Interviewer: The target is trigger factor from Rhodobacterales, possibly a single domain of it: MRVLTDFEGAWQFEREITHADGTVARARGMAQFTPDNDGLAYRETGEIDVNGQVLTFERAYQWQADLSVHFDDGRYFHAVPPNGGQATHFCDPDTYVVTYDFVGWPTWIAKWAVSGPKKDYVMQTRYSPVSA

The starting binder is a nanobody, numbered sequentially along its chain: EVQLVESGGGLVQPGGSLRLSCAASGFTFSNYDMSWVRQAPGKGLEWVSYIDFAGSLKNYADSVKGRFTISRDNSKNTLYLQMNSLRAEDTASYYCARNNGGPFEYDVWGQGTLVTVSS

Modelled complex:
């Protein structure tokens, strides 16, 4: 059973994004959960290879003590099941099905299946703690 | 009418900074991903940066990483590009674009704002 403080700190990650047309992009980078009021600010940076072109990216979310996750503009996204499993969220016009796997903790997996009028992809991220 | 209007371009010395703005109207701005795309004189379009509808995901071309920051204020219907450590090769017309489907697919464009980096 996970609690918010289990996530605090630095993580390295590997990510694979599969689009509806079968195109696959791979990414890697670093993520950090840092204290922010009564929650954790999630920040990640990384590089993604798109058709042989390397792009950089960053992502930001806010995680709260009840394991709720919010977008950077404050809109509610989903709640992380403490024992892992699936959370479904409708963020008009798109549907996010987010799955957490904590079986191999402190290595963990987050999977996003995103579908909507303009989005159709699956993103899987494997997180590992940074040892130093 | 769906509109994107860029501003903030101008002449700046190498190493300088500029902040571009893009005012959006005629659509629900907070539901759309947005991009900055630039065109150097006599050249093709070059994607610069992307930001998702909520500001949670941001992507940058390798040529601008660490120097440019994309942001948005959904309460003001405004997209921004903070450009630091400008170089001569950053000289271009900069366009605000509304994404349609993916980070390189656009359905609405602004008129552009010219940035000239010269000593």
């Amino acid at each position: 059973m996970r609690v918010l403080t289990d996530f605090e700190g630095a993580w390295q990650f590997e990510r694979e994004i599969t689009h509806a047309d079968g195109t696959v992009a791979r990414a890697r980078g670093m993520a950090q959960f840092t204290p922010d009021n009564d929650g954790l600010a999630y920040r990640e940076t990384g590089e993604i290879d798109v058709n042989g072109q390397v792009l950089t990216f960053e992502r930001a979310y806010q995680w709260q003590a009840d394991l709720s996750v919010h977008f950077d503009d404050g809109r509610y996204f989903h709640a992380v099941p403490p024992n892992g499993g699936q959370a479904t969220h409708f963020c008009d016009p798109d549907t996010y099905v987010v799955t957490y796997d904590f079986v191999g903790w402190p290595t963990w997996i987050a999977k996003w299946a995103v579908s909507g009028p303009k989005k159709d992809y699956v993103m899987q991220t494997r997180y590992s703690p940074v040892s130093a | 009418e769906v509109q994107l209007v860029e501003s903030g371009g101008g002449l700046v010395q190498p190493g300088g900074s500029l902040r571009l703005s893009c005012a959006a109207s005629g659509f629900t701005f907070s539901n759309y991903d947005m991009s900055w795309v630039r065109q150097a004189p006599g050249k093709g379009l070059e994607w610069v940066s992307y930001i998702d509808f909520a500001g949670s995901l941001k992507n940058y071309a390798d040529s601008v990483k660490g120097r440019f920051t994309i942001s948005r204020d959904n309460s003001k219907n405004t997209l921004y590009l903070q450009m630091n450590s400008l170089r001569a090769e950053d000289t271009a017309s900069y366009y605000c674009a509304r994404n349609n489907g993916g980070p390189f697919e656009y359905d609405v464009w602004g008129q552009g704002t010219l940035v000239t980096v010269s000593s």

Designer: Every structure and every effect on binding here comes from computational prediction, not measurement.

Interviewer: What happens in the first trial, with Ser56Gly in the binder's CDR2?

Designer: Predicted binding is far weaker. Ser56 pairs its backbone with the target's Ala60, hydrogen-bonds through its hydroxyl to the backbones of Ala60 and Asp72, and rests against Tyr61. Glycine has no hydroxyl and is more flexible, either of which could matter. The complex has no reliable predicted arrangement, so the new contacts are unknown.

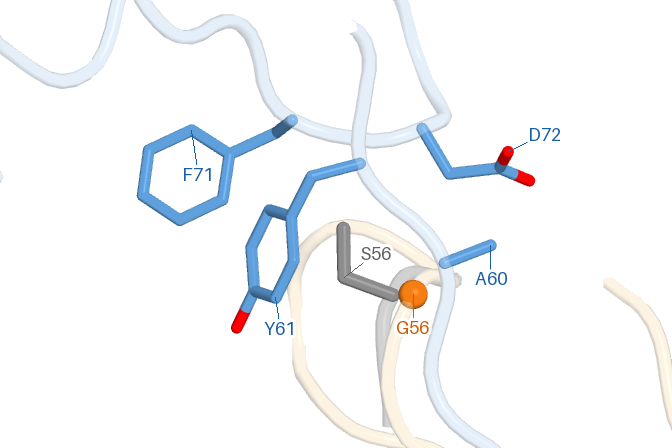
Ser56Gly near the target's Ala60, Tyr61 and Asp72, with the old side chain in gray, the new in orange and target residues in blue. The close-ups each come from a single predicted structure, whose polar contacts are dashed; a bond that most other predictions lack is treated as absent in the text.

Interviewer: What about Ser30Ile, in CDR1?

Designer: Computed binding is essentially unchanged. The hydrogen bond to the target's Arg75 comes from the backbone, so it survives the swap. Isoleucine also leans on that arginine, to no evident benefit, and the serine stays.

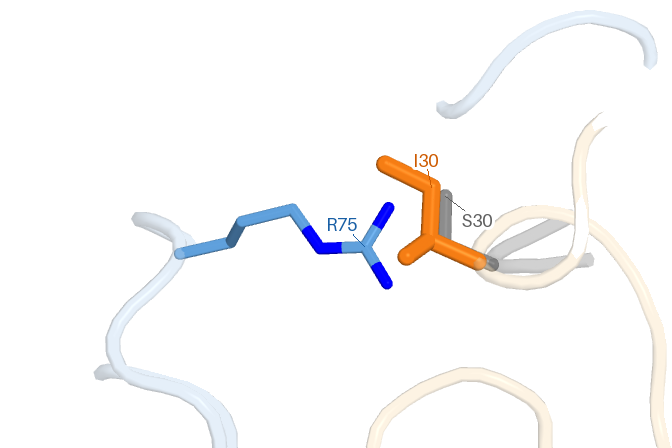
Ser30Ile beside the target's Arg75.

Interviewer: And Asp33Trp+Gly55Asp, spanning CDR1 and CDR2?

Designer: Computed binding goes down sharply, with no dependable placement of the binder. Originally Asp33 just grazes the target's Lys119, and Gly55 its Asp72. The pair removes a negative charge near a lysine and adds one near an aspartate. Both could be unfavorable, but their effects can't be separated.

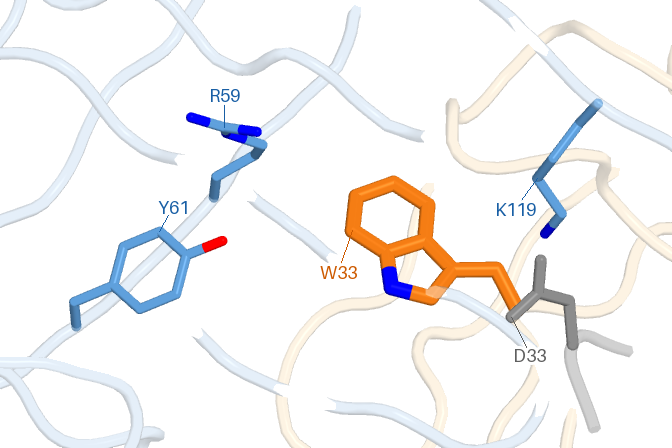
Asp33Trp with the target's Arg59, Tyr61 and Lys119.

Interviewer: How does Ser56Thr fare?

Designer: Predicted binding is much weaker, and the binder's position becomes uncertain. Threonine keeps a hydroxyl but adds a methyl branch. I infer that a hydroxyl alone is insufficient, and that it must fit closely to reach the target's backbone at Ala60 and Asp72.

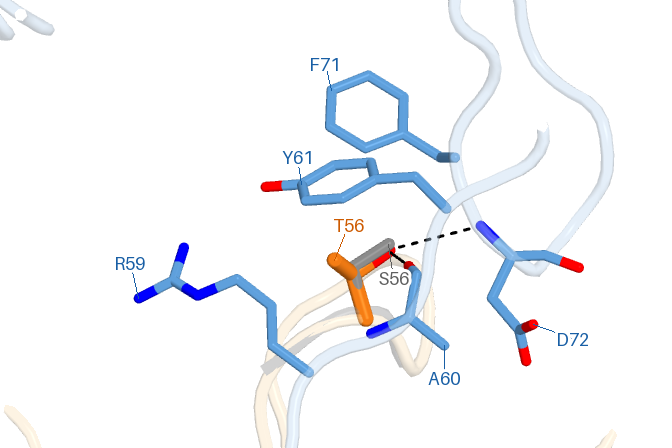
Ser56Thr among the target's Ala60, Tyr61 and Asp72.

Interviewer: What does Phe104Tyr do in CDR3?

Designer: It leaves predicted binding about where it was. Phenylalanine only brushes the target's Val50 and Leu55, and tyrosine only brushes Leu55. The added hydroxyl finds no bonding partner on the target, and the starting sequence remains the best design so far.

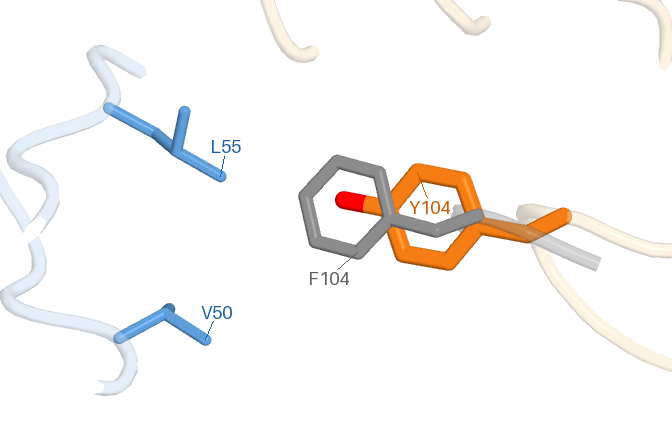
Phe104Tyr near the target's Val50 and Leu55.

Interviewer: Next is Ser56Tyr+Asn59Val, both in CDR2.

Designer: Computed binding goes down a long way, leaving no trustworthy arrangement to inspect. Asn59 had only slight contact with the target's Thr56 and Phe57. Tyrosine would carry its hydroxyl far beyond where serine bonds, which makes it a plausible cause, though valine may contribute.

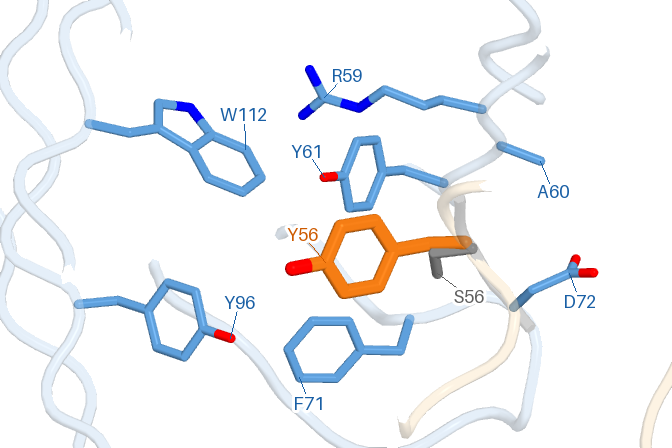
Ser56Tyr with the target's Ala60, Tyr61, Phe71 and Asp72.

Interviewer: And Ser56Asn on its own?

Designer: Predicted binding is again far weaker, with the docking unresolved. Asparagine can donate and accept hydrogen bonds, but its amide is larger than a hydroxyl and points its bonds differently. Polarity apparently can't substitute for serine's geometry.

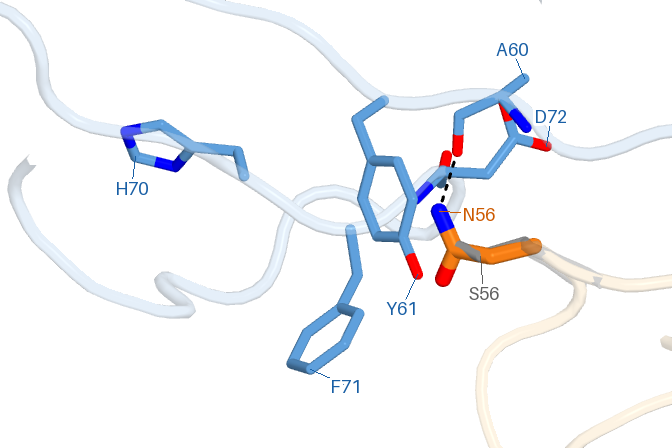
Ser56Asn near the target's Ala60, Tyr61 and Asp72.

Interviewer: What comes of Phe53Met, also in CDR2?

Designer: Computed binding goes down steeply. Phe53 lies against the target's Phe71, Arg75 and Cys91, where a flat ring can suit both an aromatic neighbor and an arginine. Methionine is hydrophobic but flexible and has no ring. Losing that shape may be the problem, although the predicted complex is too uncertain to show it.

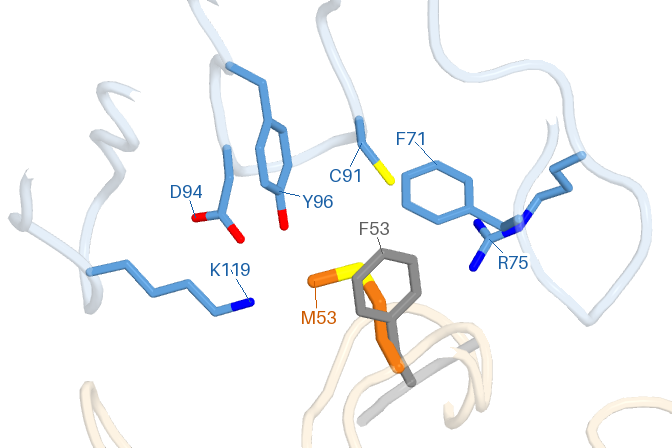
Phe53Met with the target's Phe71, Arg75 and Cys91.

Interviewer: Take Ser56Gln+Phe104Leu, in CDR2 and CDR3.

Designer: Predicted binding is much weaker, and no credible complex emerges. Glutamine replaces the short, bonded serine with a long amide, while leucine removes a ring at the edge of the target's Val50 and Leu55. Earlier trials point toward position 56, but this one doesn't isolate it.

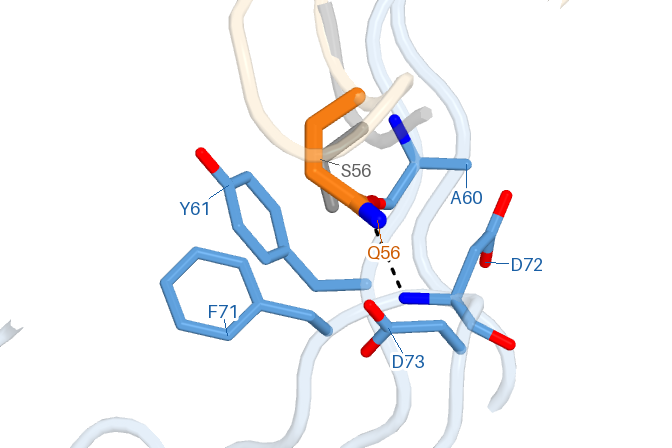
Ser56Gln beside the target's Ala60, Tyr61 and Asp72.

Interviewer: What about Lys58Phe in CDR2?

Designer: There computed binding goes down heavily, and the binder has no settled position. Lys58 pairs backbone to backbone with the target's Glu58 and lies against that residue. Phenylalanine could in principle keep the backbone bond, so I suspect a rigid, uncharged ring suits this acidic spot less than a flexible, positive chain.

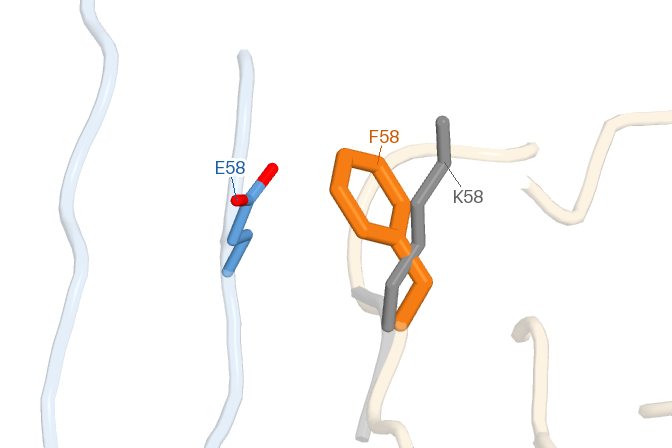
Lys58Phe beside the target's Glu58.

Interviewer: How does Ser56Trp turn out?

Designer: Predicted binding is far weaker, without a reliable geometry. Tryptophan offers a broad hydrophobic surface, but it probably can't fit where serine tucks against the target's Tyr61, or reproduce the hydroxyl's bonds.

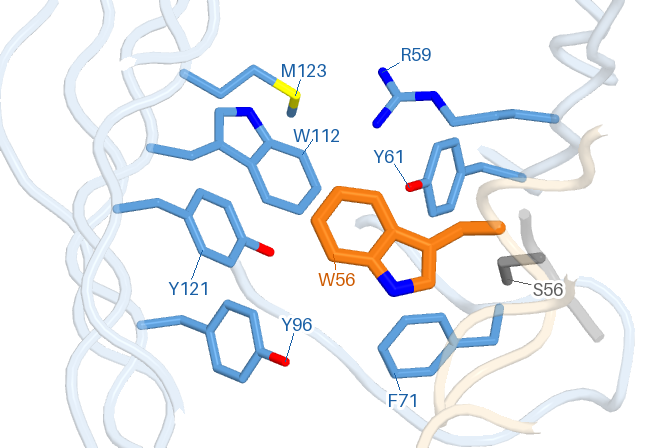
Ser56Trp with the target's Tyr61, Phe71 and Trp112.

Interviewer: And Tyr32Lys+Ser56Leu, in CDR1 and CDR2?

Designer: Computed binding goes down greatly, and the placement is again doubtful. Tyr32 had no consistent contact with the target, whereas leucine removes serine's hydroxyl and adds bulk. That fits the other results at position 56, though the lysine's share is unknown. No mutation has yet been kept.

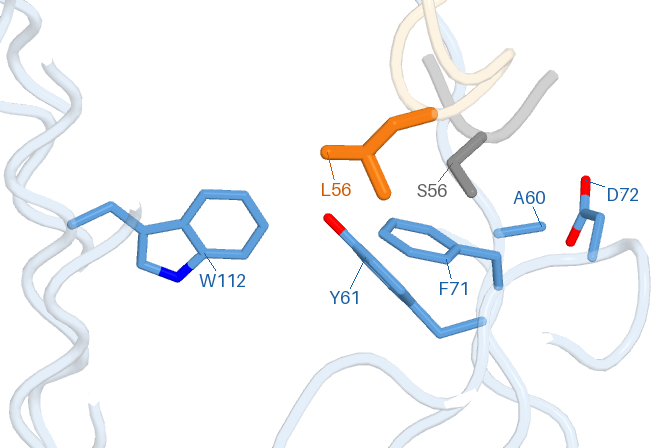
Ser56Leu among the target's Ala60, Tyr61 and Asp72.

Interviewer: What does Leu57Asp do in CDR2?

Designer: Predicted binding is stronger, making this the best design so far. Like leucine, aspartate sits against the target's Arg59. Its negative charge plausibly suits the arginine better, although no salt bridge appears. The binder's Phe53 also gains a backbone hydrogen bond to the target's Arg75, so the loop may be seated a little differently.

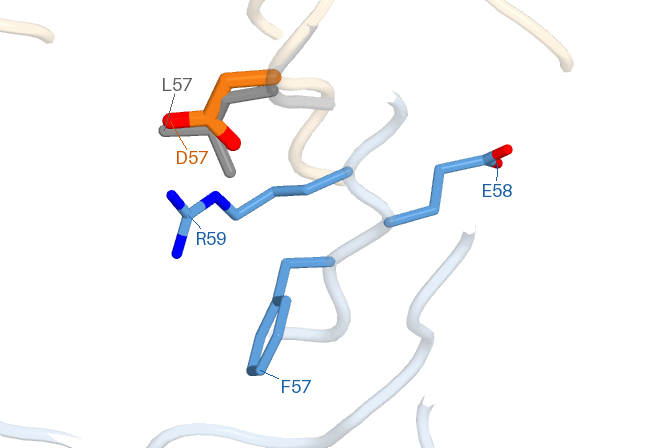
Leu57Asp with the target's Phe57, Glu58 and Arg59.

Interviewer: With Asp57 in place, what about Ala54Glu in the same loop?

Designer: Computed binding goes down drastically, with no convincing arrangement, so alanine stays. It nestles against the target's Phe71 and shares a backbone hydrogen bond with Asp73. Glutamate would bring bulk and negative charge to a ring and an aspartate. The value of an acidic residue seems to depend on its immediate neighbors.

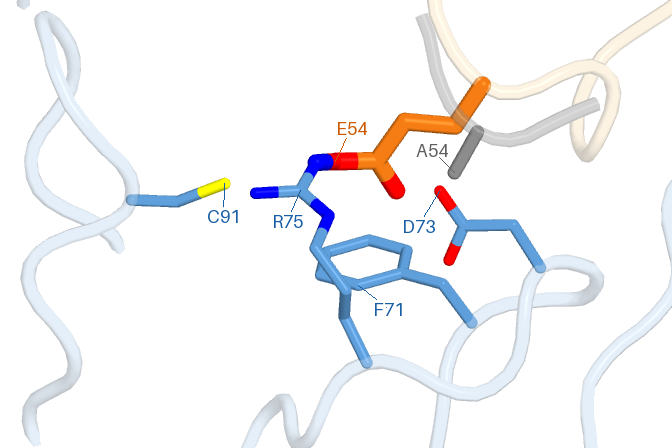
Ala54Glu near the target's Phe71, Asp73 and Arg75.

Interviewer: How about Tyr32Trp in CDR1?

Designer: Computed binding goes up, and the mutation is carried forward alongside Asp57. Where tyrosine made no lasting contact, tryptophan rests on the target's Lys118. Its larger ring system probably reaches the lysine's long hydrocarbon chain and covers part of it.

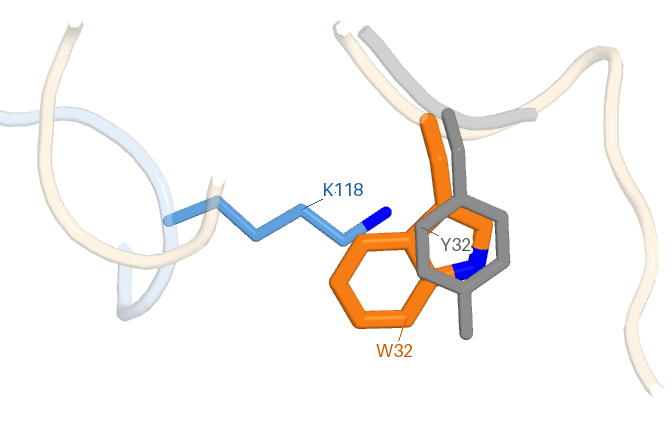
Tyr32Trp beside the target's Lys118.

Interviewer: What follows from adding Asn31Lys+Pro103Leu, in CDR1 and CDR3?

Designer: Predicted binding is stronger than for the best design so far, and both are kept. Asn31 hydrogen-bonded to the target's Arg75. Lysine trades that for a salt bridge with Asp92, while retaining the backbone bond to Lys118. Leu103 lightly touches the target's Leu55, where proline had no stable contact. The salt bridge is an appealing explanation, but neither mutation was tried alone.

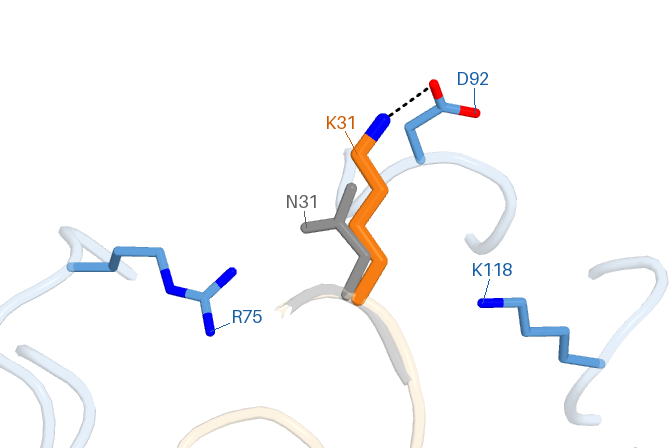
Asn31Lys with the target's Arg75, Asp92 and Lys118.

Interviewer: And Phe53Ile on that background?

Designer: Computed binding goes down markedly, so phenylalanine stays. Isoleucine loses the ring's contact with the target's Phe71 and the backbone bond to Arg75, merely skimming Arg75, Cys91 and Asp92. Other hydrogen bonds vanish too: the binder's Ser30 with Arg75, and its Ala54 and Asn74 with Asp73. The binder's Tyr60 gains a backbone bond to the target's Thr56, and Phe104 settles onto Leu55, but these don't compensate. Together with methionine, this suggests the ring holds the surrounding contacts in place.

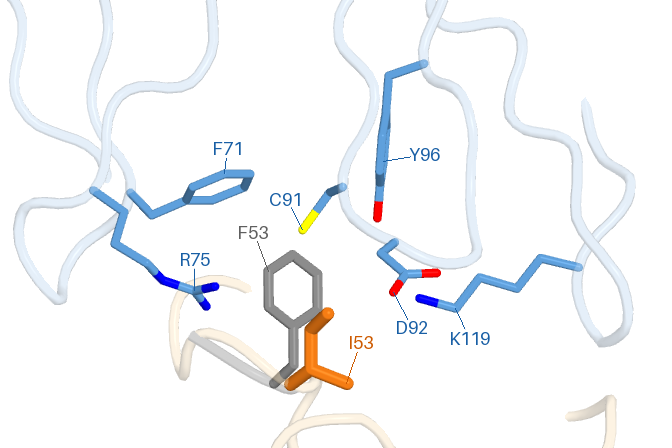
Phe53Ile with the target's Phe71, Arg75, Cys91 and Asp92.

Interviewer: Which design is best overall?

Designer: The one carrying Asn31Lys+Tyr32Trp+Leu57Asp+Pro103Leu. Its predicted binding is far stronger than the starting design's, and its interface is modelled with confidence.

Its sequence is: EVQLVESGGGLVQPGGSLRLSCAASGFTFSKWDMSWVRQAPGKGLEWVSYIDFAGSDKNYADSVKGRFTISRDNSKNTLYLQMNSLRAEDTASYYCARNNGGLFEYDVWGQGTLVTVSS

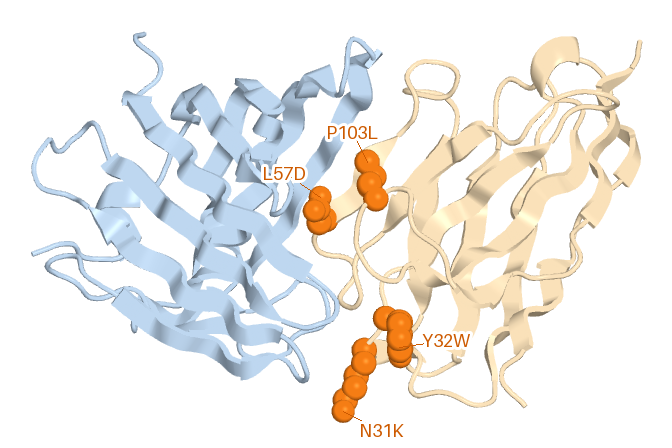
The final complex, with the target in pale blue, the binder in pale orange and the side chains that differ from the start as orange spheres.

Interviewer: What does this target want from a binder?

Designer: The predictions favor a closely fitted CDR2. The binder's Ser56, Lys58 and framework Tyr60 pair their backbones with the target's strand at Ala60, Glu58 and Thr56. Position 56 wants serine's small hydroxyl, position 53 an aromatic ring against the target's Phe71, Arg75 and Cys91, and position 54 something small like alanine. Aspartate is favored over leucine at 57, beside the target's Arg59, and lysine over phenylalanine at 58.

Around that core, they favor tryptophan at 32 against the target's Lys118, which also bonds to the backbones of the binder's Lys31 and Gly101. In the final model, the binder's Lys31, Asp33 and Lys65 form salt bridges with the target's Asp92, Lys119 and Glu47, respectively, though none was tested alone. From the framework, Trp47 rests on the target's Leu55 and Asn74 bonds to its Asp73.

The predictions argue against shrinking or enlarging Ser56, replacing the ring at 53 with a nonaromatic chain, or putting a bulky acid at 54. They favor keeping that core intact and matching the charged target residues around it with an opposite charge or a broad ring.